The starting design was a 124-residue nanobody that lay against a helical face of a bacterial DUF1048 domain-containing protein, touching it with all three CDR loops. Structures and outcomes alike were computed, not measured, so every statement about binding is a prediction from a modelled interface.

Target sequence: MNGKREWRSLEKRAKVLPHDYKVAYDEIKQYIWKSSGVSTIDVFKFLLDMFEEGAASNKKVLDITGSDVAAFCDELVRGEQSYFEDCRKKLNKNIAKKLDK

Starting nanobody: QVQLVESGGGLVQAGDSLRVSCAGSGFTFILYIMGWFRQAPGKEREFVASIRGFTTTNYADSVRGRFTISRDNAESMMYLQMNSLKPEDTAVYYCAAVTARPRTILYPEDVQYWGQGTQVTVSS

A model of the two together, with the target as the first chain:
Amino acid sequence: MNGKREWRSLEKRAKVLPHDYKVAYDEIKQYIWKSSGVSTIDVFKFLLDMFEEGAASNKKVLDITGSDVAAFCDELVRGEQSYFEDCRKKLNKNIAKKLDK
Amino acid sequence: QVQLVESGGGLVQAGDSLRVSCAGSGFTFILYIMGWFRQAPGKEREFVASIRGFTTTNYADSVRGRFTISRDNAESMMYLQMNSLKPEDTAVYYCAAVTARPRTILYPEDVQYWGQGTQVTVSS
Repeated sequence: MNGKREWRSLEKRAKVLPHDYKVAYDEIKQYIWKSSGVSTIDVFKFLLDMFEEGAASNKKVLDITGSDVAAFCDELVRGEQSYFEDCRKKLNKNIAKKLDK
Repeated sequence: QVQLVESGGGLVQAGDSLRVSCAGSGFTFILYIMGWFRQAPGKEREFVASIRGFTTTNYADSVRGRFTISRDNAESMMYLQMNSLKPEDTAVYYCAAVTARPRTILYPEDVQYWGQGTQVTVSS
């Protein structure tokens, strides 16, 4: 399935990051899995996009995440939860609209 | 506490350039899709431009090729460089933000946070 292929693609992208970025990516991945459970692949795609662009711009990892990396991760995951809340609101709105005569 | 503060608006003549800025605080800038909307008198607020990550941009057709959105995530700043300004570009320009993934920012209802706006006036 596309998900398995995408995970392999992400791991290949992570493997060629500069050392400090690779270390941070691996630690963040473990943190998110341990502290918040399973997140979607799109969270890690976004993280890699940020790290690749940061590395290409000669930024340090902490220039992207700030020194409180756990707070950065919590905010990243909170964005995913906010999306699900929007989806809940949209479902309720669409049902109400379509059942209105 | 999330705050967005626009600056750099003003009165210019048609054909001029102007750069407006948005300063963000209270959130991690890179995690948000940032955007510009504008509202002319008597009209609804409309999408102008958005930027996701460092370089992924989208523009309304009416400004494409003339306006350039950019961001400095380290300084929590977003910019809109407006070239070849026209009288129809006259509006209050609003900074906008929404947490990324998998969202877009195309309509006012997509926006989580708004700035107070900065007036841009283009005289003919």

Residues are numbered sequentially along each chain, not by an antibody scheme. In CDR1, Leu31 rested on the target's Phe46, Met50, Phe72, Glu75 and Leu76, while Thr28 hydrogen-bonded to Glu75. CDR2 met the target's Glu53. In CDR3, Arg101 formed salt bridges with the target's Asp42 and Glu80, and Arg103 with its Asp86.

The first variant combined G53R in CDR2 with P102G in CDR3, and the predicted verdict was a loss. Gly53 had only grazed the target's Glu53, and Pro102 had leaned on its Tyr83. The variant could not be placed reliably, so neither mutation could be blamed individually, and the starting design remained the running best.

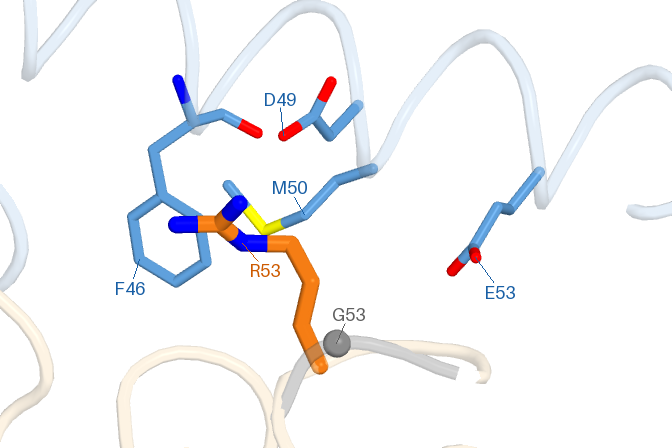
G53R laid onto the earlier design's pose near the target's Phe46, Asp49, Met50 and Glu53, with the old side chain gray, the new one orange and target residues blue. Only one of the repeated predictions is pictured each time, with dashes for its possible hydrogen bonds; only those that persist from model to model count as bonds in the text.

With T28H in CDR1 and G53L in CDR2, the binder was predicted to outperform the running best. His28 kept both kinds of hydrogen bond to the target's Glu75, backbone and side chain, and added packing against Ala71, Phe72 and Glu75. Leu53 reached the target's Phe46, Asp49, Met50 and Glu53, although the binder's Thr55 lost its hydrogen bond to Glu53. Both larger side chains plausibly filled vacant space, and the pair was carried forward.

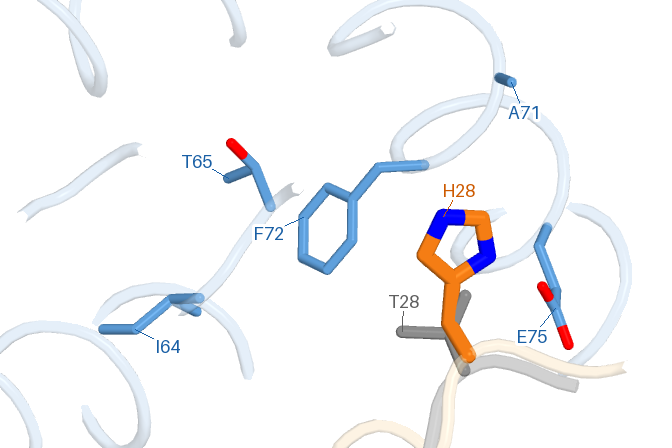
T28H beside the target's Ala71, Phe72 and Glu75.

The CDR1 variant Y32N behaved in the model as a compromised binder. Tyrosine and asparagine alike made only marginal contact with the target's Glu75. The binder's Thr55 regained its hydrogen bond while Arg52 left the target's Phe46, suggesting an indirect effect on the neighbouring loop.

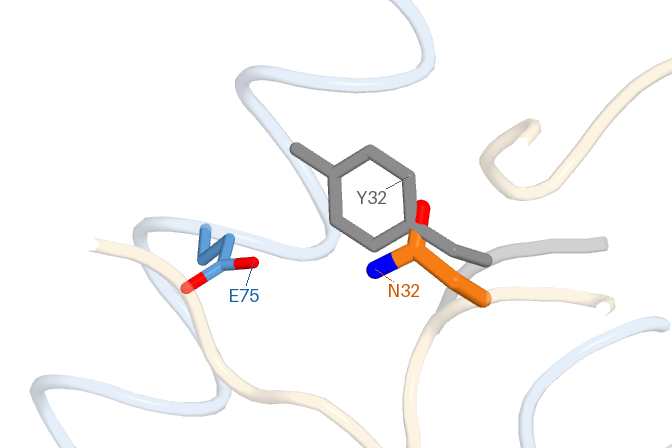
Y32N near the target's Glu75.

Placing L31S in CDR1 and T56L in CDR2 sent predicted binding far below the running best, and no dependable pose emerged. Serine removed most of the side chain that had filled the target's hydrophobic patch, while leucine could not supply Thr56's hydrogen bond to the target's Glu53. Either loss may have contributed.

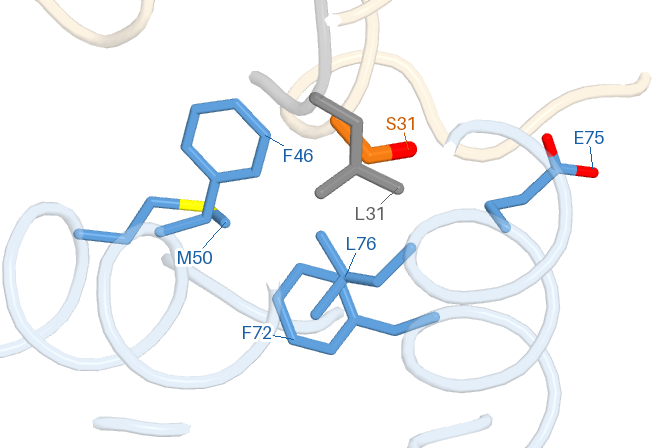
L31S with the target's Phe46, Met50, Phe72, Glu75 and Leu76.

When R101W was introduced into CDR3, predicted binding improved. Arginine's salt bridges with the target's Asp42 and Glu80 gave way to tryptophan packing on Asp42 and Phe46, with a hydrogen bond to the Asp42 backbone. The binder's Arg103 also gained hydrogen bonds to the target's Gly79 and Ser82, though Leu31 slipped off Phe46. Covering nonpolar surface may have been worth more than charge pairs, which compete with water. Trp101 joined the running best.

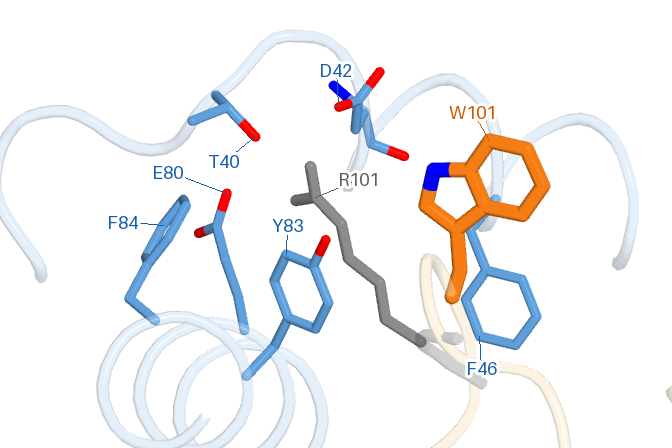
R101W among the target's Asp42, Phe46, Glu80 and Tyr83.

According to the structural model, the reversion H28T together with P102G greatly decreased binding. Thr28 merely rested against the target's Glu75, without histidine's hydrogen bonds or its reach to Ala71 and Phe72. Gly102 all but lost the target's Tyr83, and the binder's Trp101 shifted toward that residue, giving up its bond to the Asp42 backbone. Both loops were disturbed, so the cost could not be apportioned.

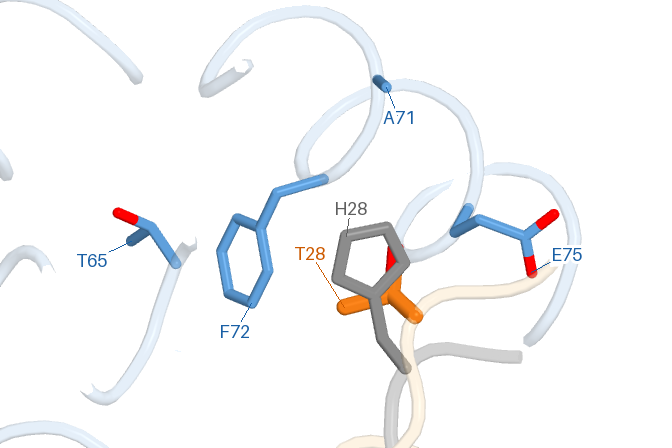
H28T beside the target's Ala71, Phe72 and Glu75.

For R103I in CDR3, the computed verdict was a loss. Arg103 had hydrogen-bonded to the target's Gly79 and Ser82, packed on Ser82 and Tyr83, and paired with Asp86. Isoleucine held no lasting contact, and the binder's Gln112 also released Ser82. This polar site appeared to need arginine's length and charged tip.

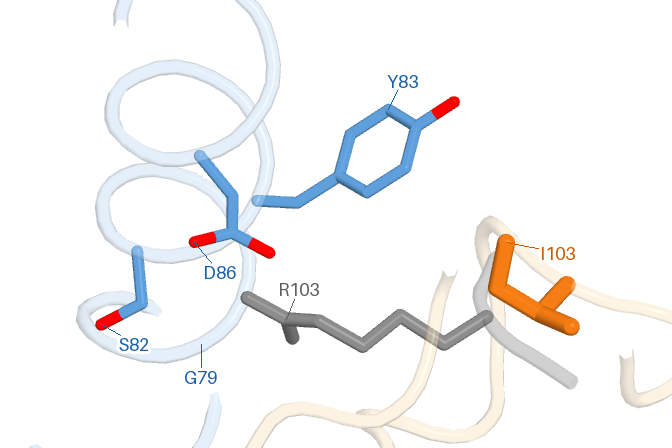
R103I with the target's Gly79, Ser82, Tyr83 and Asp86.

With R52T in CDR2 and R103H in place, the binder was predicted to underperform the running best by a wide margin. Arg52 had lain on the target's Phe46 and formed a salt bridge with Asp49. Neither replacement engaged the target steadily, so those contacts vanished along with the Arg103 network. Both new residues were probably too short, and neither offered a dependable positive charge.

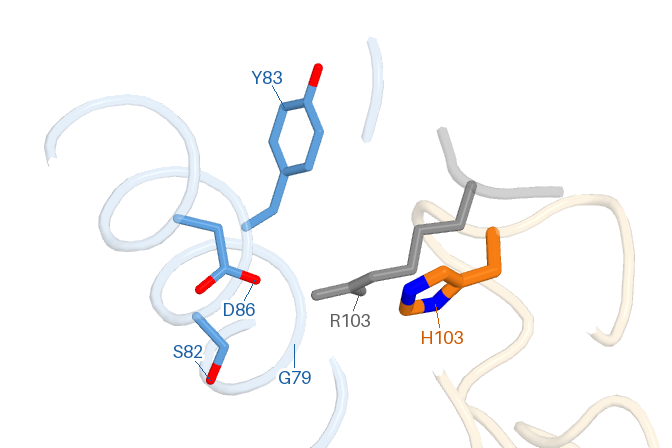
R103H with the target's Gly79, Ser82, Tyr83 and Asp86.

Variant L31F behaved as a severely compromised binder in the prediction. Phenylalanine touched the same target residues as leucine and added Phe46, but the binder's His28 lost its hydrogen bonds to the target's Glu75 and its packing on Phe72. The ring apparently overfilled the site and displaced CDR1, showing that touching more residues need not mean fitting better.

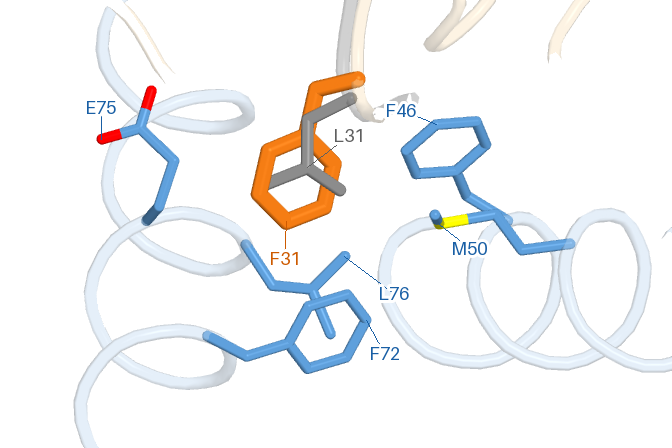
L31F among the target's Phe46, Met50, Phe72, Glu75 and Leu76.

Pairing W101L with P102G in CDR3 raised predicted binding above the running best. Leu101 gave up tryptophan's backbone hydrogen bond to the target's Asp42 and settled against Val43, Phe46 and Glu80, while Gly102 scarcely met Tyr83. The binder's Arg52 lost its salt bridge, and its Asp110 came near both the target's oppositely charged Lys90 and like-charged Asp86. A more flexible loop may have helped seat the leucine, but neither mutation was tested alone. Both were retained.

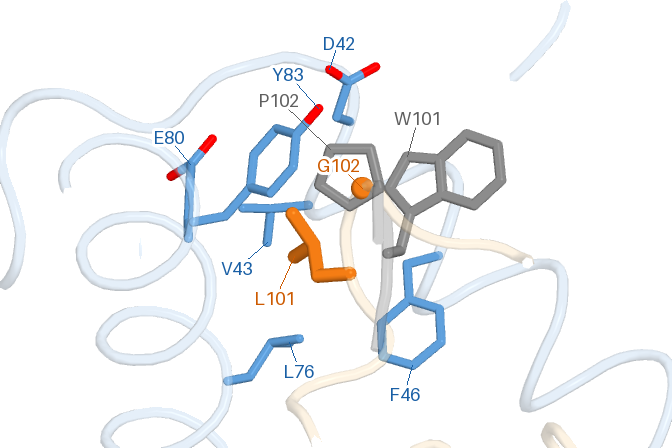
W101L and P102G with the target's Asp42, Val43, Phe46, Glu80 and Tyr83.

When L31F was introduced alongside F54L in CDR2, predicted binding weakened sharply. Phe31 covered the same patch as Leu31, but the binder's His28 lost the target's Ala71 and Tyr32 lost a hydrogen bond to Glu75. Leu54 kept its hold on the target's Glu53 but lacked phenylalanine's contacts with Gly54, Lys59 and Ile64. Given its earlier showing alone, L31F could have accounted for the decline.

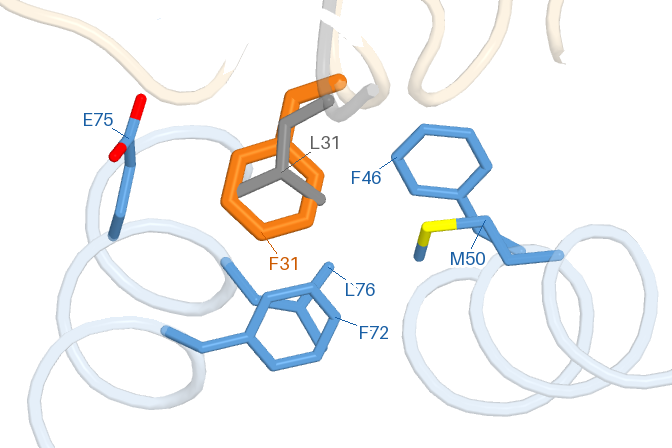
L31F with the target's Phe46, Met50, Phe72, Glu75 and Leu76.

According to the model, L53Y in CDR2 decreased binding. Tyrosine kept leucine's contacts with the target's Phe46, Asp49 and Glu53 but not Met50. The binder's Leu31 also lost Met50, and Arg52 lost Phe46, suggesting that the bulkier ring pushed its neighbours off the surface.

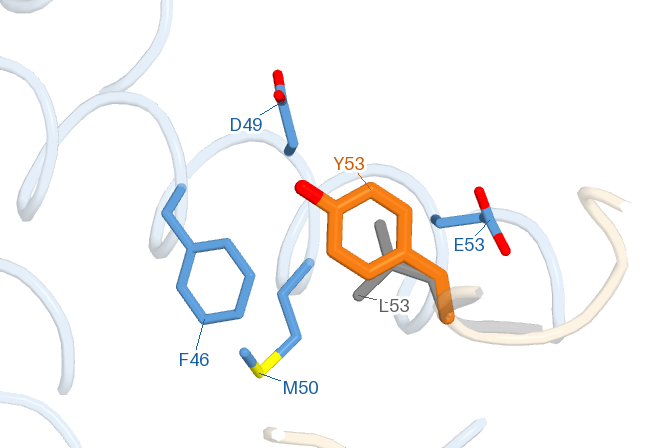
L53Y beside the target's Phe46, Asp49, Met50 and Glu53.

For F54R alone, the predicted verdict was a gain. Arginine preserved the backbone hydrogen bond and packing with the target's Glu53 but shed contacts with Gly54, Lys59 and Ile64, the last of which the binder's Ile30 picked up. No new salt bridge appeared, so the contacts did not explain the result, although positive charge may suit this acidic surface. Arg54 entered the running best.

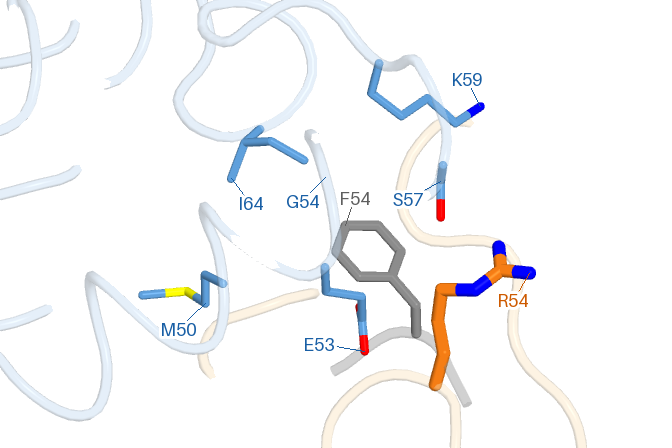
F54R near the target's Glu53, Gly54, Lys59 and Ile64.

With F27H in CDR1 and R52G in CDR2, the binder was expected to fall well short of the running best. Position 27 only brushed the target's Glu75 with either side chain, whereas glycine abolished Arg52's packing on Phe46. The binder's Arg54 gained a salt bridge to the target's Asp49 but lost its backbone bond to Glu53, hinting that CDR2 had shifted.

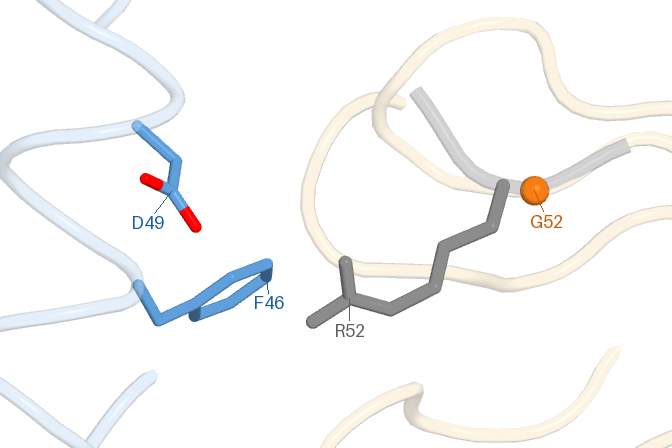
R52G with the target's Phe46 and Asp49.

The variant carrying L31K and L53E was modelled as a badly compromised binder, with no trustworthy pose. Lysine put a charge where Leu31 had met the target's Met50, Phe72 and Leu76, and glutamate replaced a leucine lying against its Phe46 and Asp49. Charge burial and repulsion between acids were both plausible causes.

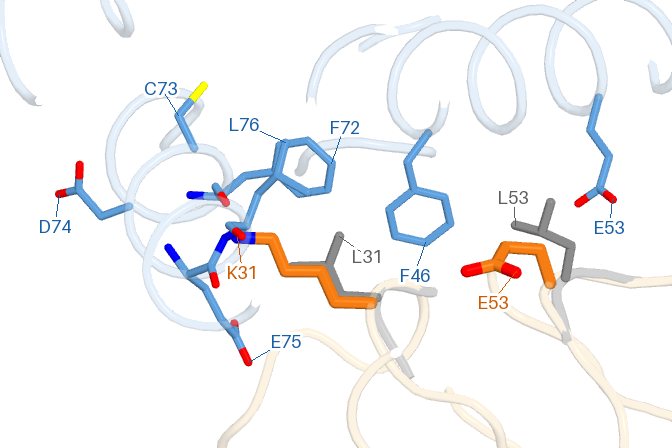
L31K and L53E laid onto the earlier design's pose, near the target's Phe46, Glu53, Phe72, Glu75 and Leu76.

F27W on the binder lowered predicted binding relative to the running best. Like phenylalanine, tryptophan hardly reached the target's Glu75, and the contacts offered no explanation. The residue may chiefly support the shape of CDR1.

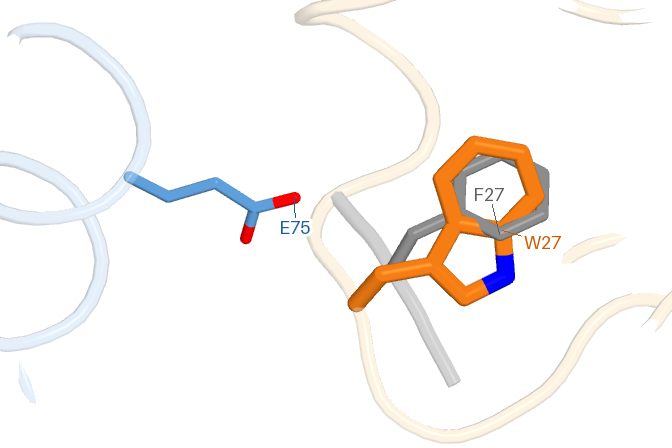
F27W near the target's Glu75.

When H28F was introduced, predicted binding weakened. Phenylalanine retained the packing on the target's Ala71, Phe72 and Glu75 and the backbone hydrogen bond, but could not form histidine's side-chain bond to Glu75. That polar contact therefore seemed to matter in its own right.

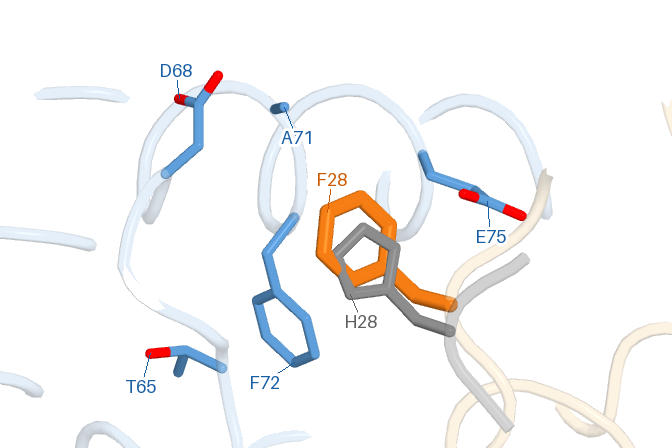
H28F beside the target's Ala71, Phe72 and Glu75.

The best design overall carried T28H, G53L, F54R, R101L and P102G. It was predicted to bind far better than the start, with a confidently modelled interface.

Final nanobody: QVQLVESGGGLVQAGDSLRVSCAGSGFHFILYIMGWFRQAPGKEREFVASIRLRTTTNYADSVRGRFTISRDNAESMMYLQMNSLKPEDTAVYYCAAVTALGRTILYPEDVQYWGQGTQVTVSS

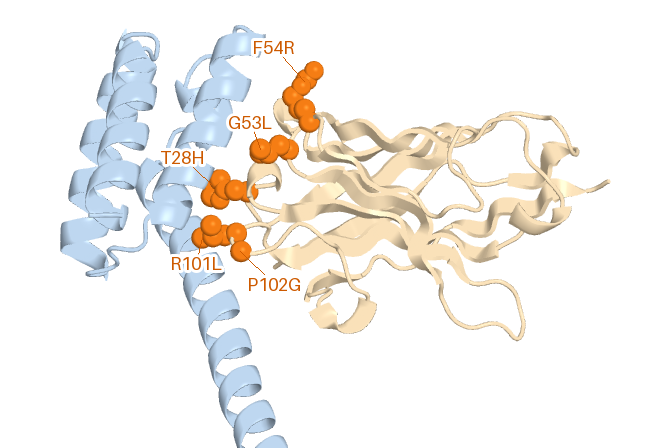
The final complex, with the target pale blue, the binder pale orange and side chains that differ from the start as orange spheres.

Against this target, the predictions favored moderately sized aliphatic side chains on the hydrophobic surface around Phe46, Met50, Phe72 and Leu76. The binder's Leu31 and Leu53 served this role, as did Leu101, which was tested only with Gly102. Around them, the preferred residues were polar and able to pack as well: His28 hydrogen-bonding to the target's Glu75, Arg52 lying on Phe46, Arg54 beside Glu53, and Arg103 reaching across Tyr83 to Asp86. The binder's Phe27 and Tyr32 were best left alone despite their limited contact. The predictions disfavored aromatic rings at binder positions 31 and 53, loss of the side-chain hydrogen bond at 28, and shortening of Arg103. Less certainly, because these mutations came only in pairs, they also disfavored shortening Arg52, placing a small polar residue at 31, and putting charge at 31 or 53.